# Side-chain changes in a minibinder against an SRPBCC family protein

Target, an SRPBCC family protein from Rhodospirillales: MVAHLPWGLAPRPFGRGDSPARPVTLAGNRPGTAMARNAMHFDHVFKAPREAVFRLCAGHESMGAMFPGKSTNARPSTDPDWPDGLGSIRHVKMGPFPPVVEQVTVFAPYERYEYRVIGGGPIKNHVGIMRFSDVVEGTRLEYTVTFDGRLPFTGWLIQQLIYPMFAQAFVNLHKTLDR

Starting 69-residue minibinder: MKFFSKKVRKLLARALYYGDPGLFLRVLRLLREEIDSFSDEQRKIYRTIKRAFVEMNGFDADDLFDWRR

Co-folded model of the target and the binder:
């Protein structure tokens, strides 16, 4: 149960070298369309070096441990230094459901990490984007998840069910990373 | 969804995962018994589930509730 968790972050600073750019969110409803786009945005500062935060978040099993269920390697990347890096595939199993299959699509060590659902589950057009930057207190992570429901009008319902899991995962990340 | 019971949340998760109209209907039946006590947020969730059912099946779930004997 994840209630009252999104707190304990410093006010969002600007001017930290990299742009505080946010992805454009396609939140508008179009008349007659059943496929309204859904987005979740998380903006957290961790009291840890950027390398530590990135390595935890970019590891299939380490990041999966922050969420309910299990995340296992299904196919490593071709980079022996980064088996969970670009092109690698993970299976995300939660409860009795068949696994959701996710693939790493952008991998810029210590800076940017993107992944997509490529199979399973009740969503489509999924994009997950993580950006990492240095701040005085440690590391800022900007994490955006966008998706549609596979069925009309279901995206918002799915978001209501999964948002608490993400909120709890950030609680777990802070417990693991913050010094 | 913290406003609804664990039973309702699990059933809705199954309905959404499989896209099963019967599971949507079971969720709506459970929620209908408490609709008079819903907050605005609970009522929005209820209406959205009904909307999804209509889109899947072409009719309102309330039409089926009237056929229970």

The site on the target was largely hydrophobic. It comprised a helical stretch from T154 to P164, the preceding loop from R150 to F153, and proline-rich loops around F97 and P122. Helix 1 of the binder lay against those proline-rich loops and the target helix, while helix 3 covered target L151, P152, F153, W156 and L157.

All structures and binding outcomes here were predictions, with no experimental support. Each mutant was compared with the parent sequence, meaning the best design at that point.

1. For T48D, the result was a large predicted loss of binding. In helix 3, binder T48 had touched target W156 and L157, whereas aspartate reached only L157. Placing a charge beside these nonpolar side chains was probably costly, and a new contact between binder F24 and target L151 did not compensate.

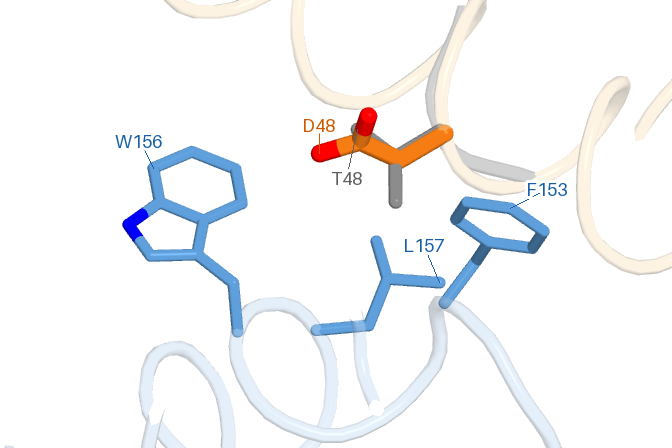
T48D near target F153, W156 and L157, with the old binder laid onto the new pose (old side chain gray, new one orange, target residues blue). Dashes in these pictures mark polar contacts in a single prediction; the text counts only contacts that most of the models share.

2. The T48D+I49V mutant was predicted to bind more loosely than the parent sequence. Binder D48 again lacked the contact with target W156, while its neighbor V49 met target L157 as isoleucine had. The loss was smaller than with T48D alone, suggesting that valine softened the penalty, although the contacts did not show how.

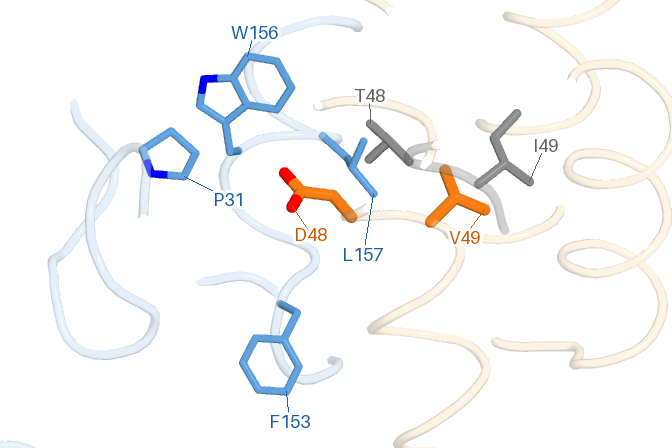
T48D+I49V with target P31, F153, W156 and L157.

3. G19W seemed to leave predicted affinity where it was. This binder loop glycine had only grazed target L151, whereas tryptophan lay against R150, L151 and T154. The pose shifted, however, and binder Y17 lost its contact with target F97 and its hydrogen bond to the P98 backbone. Gains and losses may have canceled, and the change was not kept.

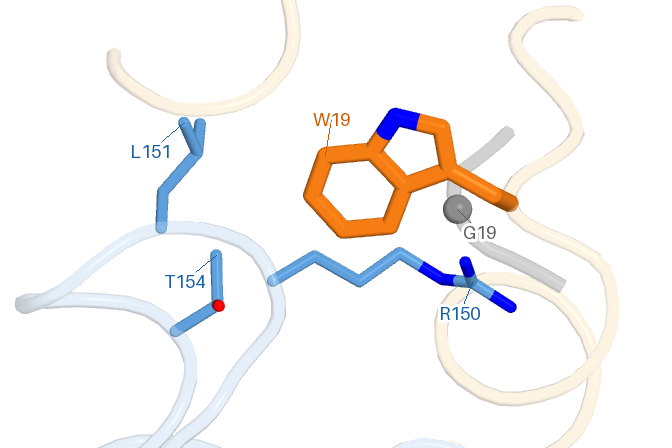
G19W with target R150, L151 and T154.

4. I45A+E55N registered as a predicted affinity gain. Both helix 3 positions kept their partners in a shifted pose, binder A45 against target W156 and binder N55 against target P152 and F153. Alanine may have left more room for the bulky indole ring, and neutral asparagine may have suited the nonpolar loop better than glutamate. Neither change was tested alone, so the credit belonged to the pair. This mutant became the parent sequence.

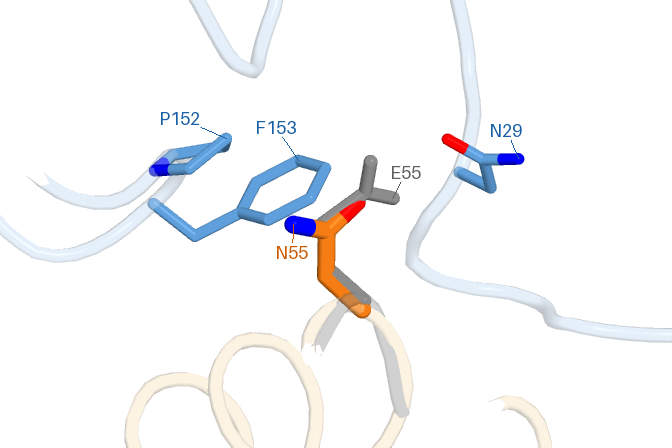
E55N near target N29, P152 and F153, with the old binder laid onto the new pose.

5. In a word, the prediction for I35V was neutral. Neither side chain at this binder loop position made steady contact with the target, which probably explained the tolerance. Small additions elsewhere, including a backbone hydrogen bond between binder M1 and target Q160, brought no clear benefit, and I35 was retained.

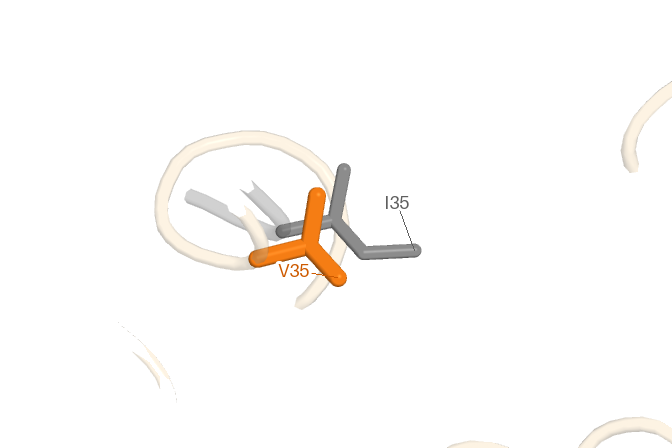
I35V, with no target residue near enough to be drawn.

6. With I49M+M56W, modeled binding fell far below that of the parent sequence. The partners of these helix 3 positions were unchanged, with binder residue 49 on target L157 and residue 56 on target L151. Flexible methionine or bulky tryptophan may have fitted poorly, but the contacts did not identify the cause.

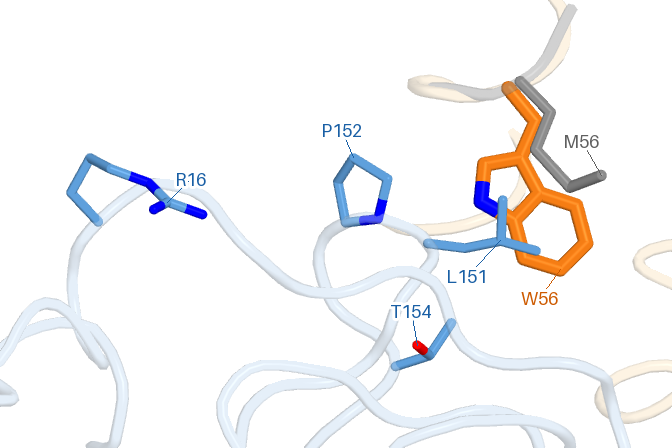
M56W with target R16, L151, P152 and T154.

7. R51D+N57Q was predicted to be on par with the parent sequence. In helix 3, binder residue 51 stayed against target F153 despite the charge reversal, and residue 57 had no steady partner in either form. Arginine's positive charge therefore appeared dispensable. Neither change was carried forward.

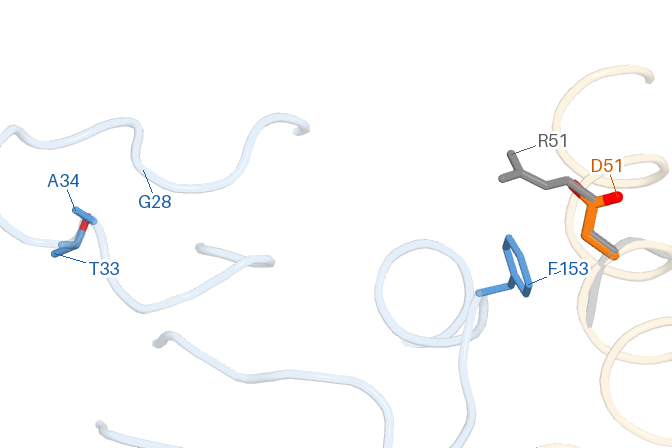
R51D with target G28, T33, A34 and F153.

8. A45K appeared to leave computed affinity much lower. Binder A45 had rested against target W156, but the lysine mutant could not be placed reliably on the target, so its contacts were unknown. Since both isoleucine and alanine had been accommodated, a long, charged side chain was probably a poor match for this spot.

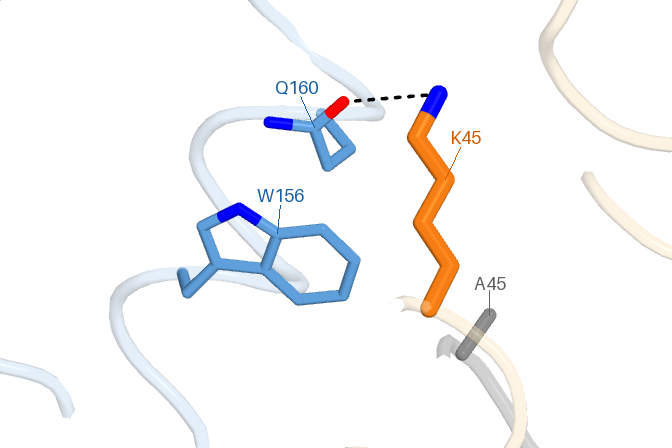
A45K with target W156 and Q160.

9. T48D, now made alongside the inherited I45A+E55N, gave a predicted gain in affinity. Binder D48 once more kept target L157 and lost W156. This time, however, binder F3 settled against W156, while binder M1 gained a contact with target L157 and a backbone-to-backbone hydrogen bond with Q160. The earlier pair of changes may have allowed the binder's N terminus to compensate, reversing the effect of the same substitution. This mutant became the parent sequence.

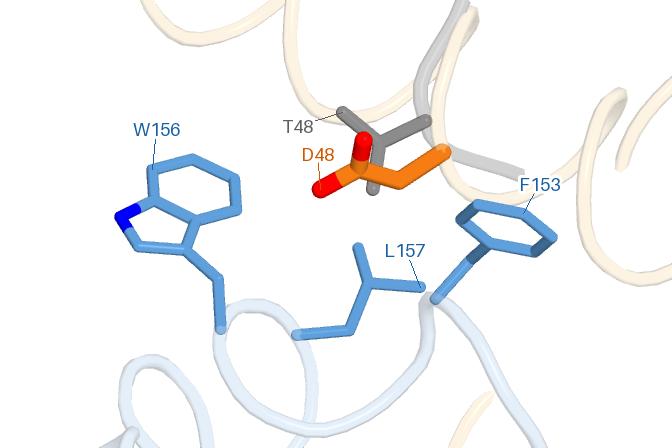
T48D with target F153, W156 and L157.

10. The computed effect of Y17W was best described as neutral. In helix 1, binder Y17 had nestled among target F97, P98, G121 and P122. It had formed hydrogen bonds to the P98 and G121 backbones and, through its own backbone, to target R150. Tryptophan lost these bonds but kept the other contacts and added target V100, perhaps trading polar bonding for nonpolar surface. Tyrosine was retained.

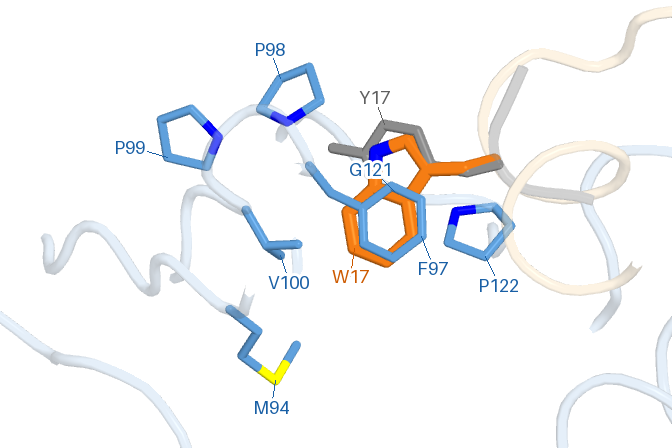
Y17W with target F97, P98, V100, G121 and P122.

11. For A52H, the outcome was a large loss in predicted binding. Binder A52, in helix 3, had only brushed target P152, F153 and T154. Histidine pressed against L151 and T154 and formed a hydrogen bond to the P152 backbone, and further contacts appeared elsewhere. These additions did not explain the loss, though crowding or burial of a polar ring might have outweighed them.

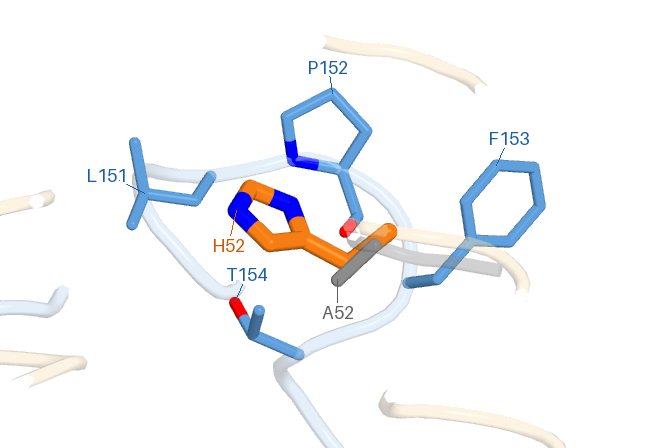
A52H with target L151, P152, F153 and T154.

12. The K2R mutant was expected to bind about as tightly as the parent sequence. The change preserved a positive charge in the binder's N-terminal loop, and neither residue engaged the target steadily. It was not kept.

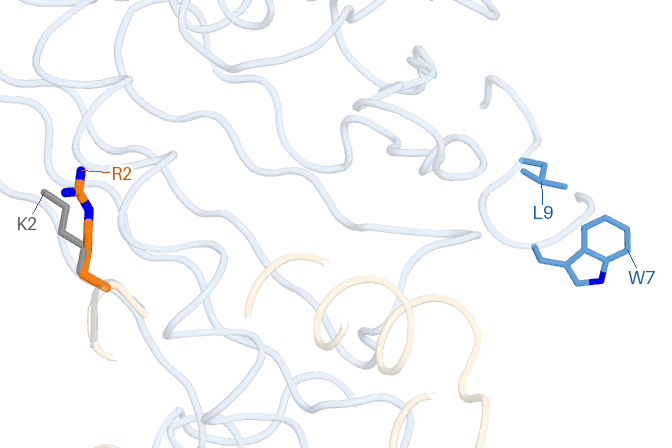
K2R with target W7 and L9.

13. Y17W+R51A seemed to leave modeled affinity unchanged. Binder W17 added target M94 and V100 and kept the backbone bond to R150, but lost the bonds to P98 and G121. Binder A51 still touched target F153, suggesting that a long side chain was unnecessary there. The parent sequence stood.

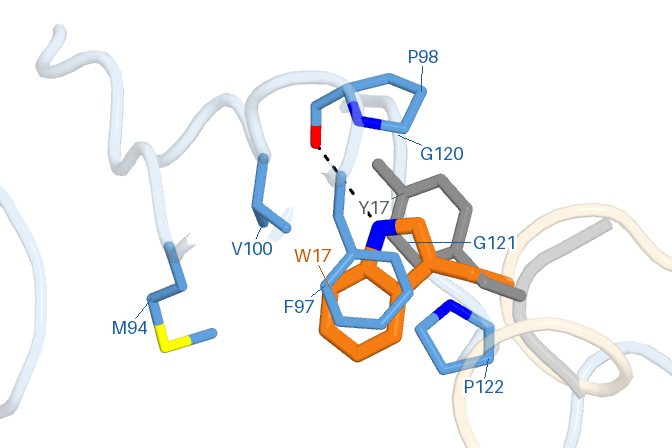
Y17W with target M94, F97, P98, V100, G121 and P122.

14. K44R+R51A registered no clear effect on predicted affinity. In helix 3, binder R44 lay against target W156 as lysine had, and binder A51 remained on target F153. The survival of both contacts probably accounted for the tolerance, and neither change was adopted.

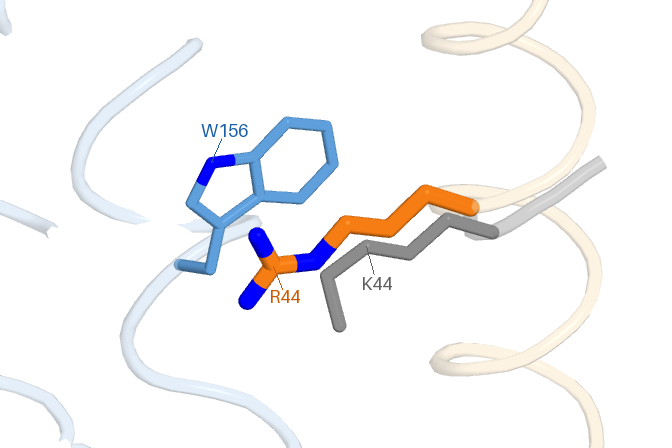
K44R, from the K44R+R51A mutant, with target W156.

15. For K44R alone, the computed verdict was neutral. Lysine and arginine both offer a long, positively charged side chain that can lie along an aromatic ring, and both met target W156. Comparison with the preceding mutant implied that R51A had little effect of its own. K44 was retained.

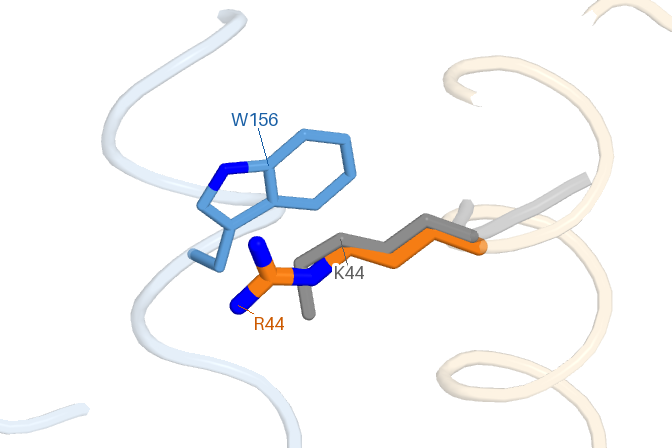
K44R with target W156.

16. With R9N+Y18L, predicted binding dropped far below that of the parent sequence. In helix 1, binder R9 had touched target L161, whereas the shorter asparagine had no steady partner. Binder Y18 had spanned target F97 and P98, but leucine reached only F97. Binder M1 also lost its side-by-side contacts with target L157, Q160 and L161, although binder F3 picked up L157 and Q160. Reduced coverage was a plausible cause, but it could not be assigned to either change alone.

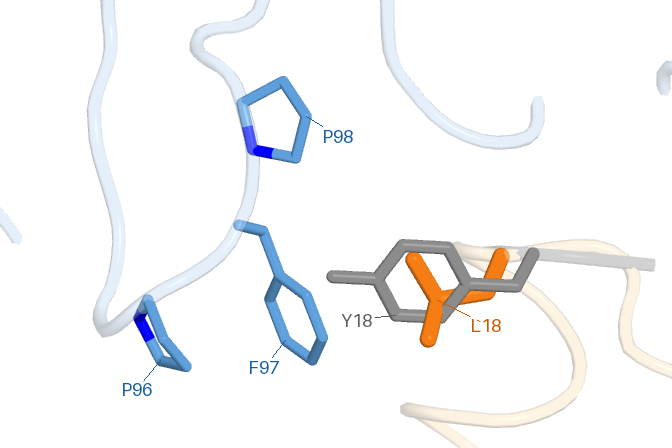
Y18L with target P96, F97 and P98.

The best design was mutant 9, carrying I45A+T48D+E55N. Its interface was modeled with confidence, and it was predicted to bind far better than the starting design.

Final sequence: MKFFSKKVRKLLARALYYGDPGLFLRVLRLLREEIDSFSDEQRKAYRDIKRAFVNMNGFDADDLFDWRR

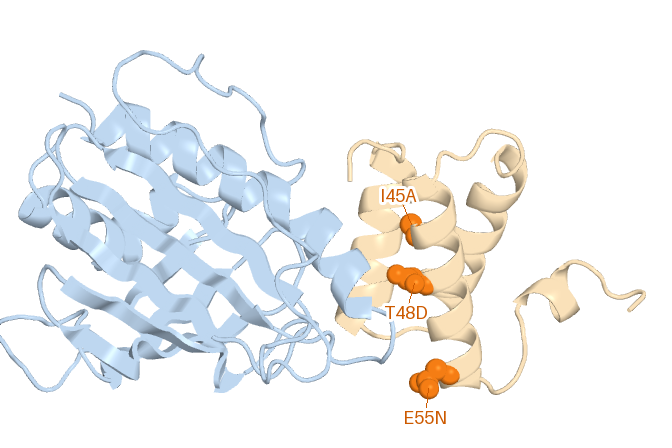
The whole final complex, with the target pale blue, the binder pale orange and the side chains changed by I45A+T48D+E55N shown as orange spheres.

Overall, the predictions favored a binder that covered the target's nonpolar surface without crowding it. On binder helix 1, L12, L16 and the long side chain of R9 met the target helix, while aromatic residues at 17 and 18 met the proline-rich loops. Position 17 accepted tyrosine or tryptophan. On helix 3, the favored arrangement paired small A45 with neutral N55 and kept hydrophobic I49 and M56 and small A52. Position 44 accepted lysine or arginine, and position 51 tolerated varied size and charge. D48 was favored only alongside A45 and N55, where binder M1 and F3 closed onto the target helix.

The predictions disfavored lysine at binder position 45, histidine at 52, aspartate at 48 in the starting background, and the pairs I49M+M56W and R9N+Y18L. Enlarging a side chain to reach more of this target did not by itself improve predicted binding.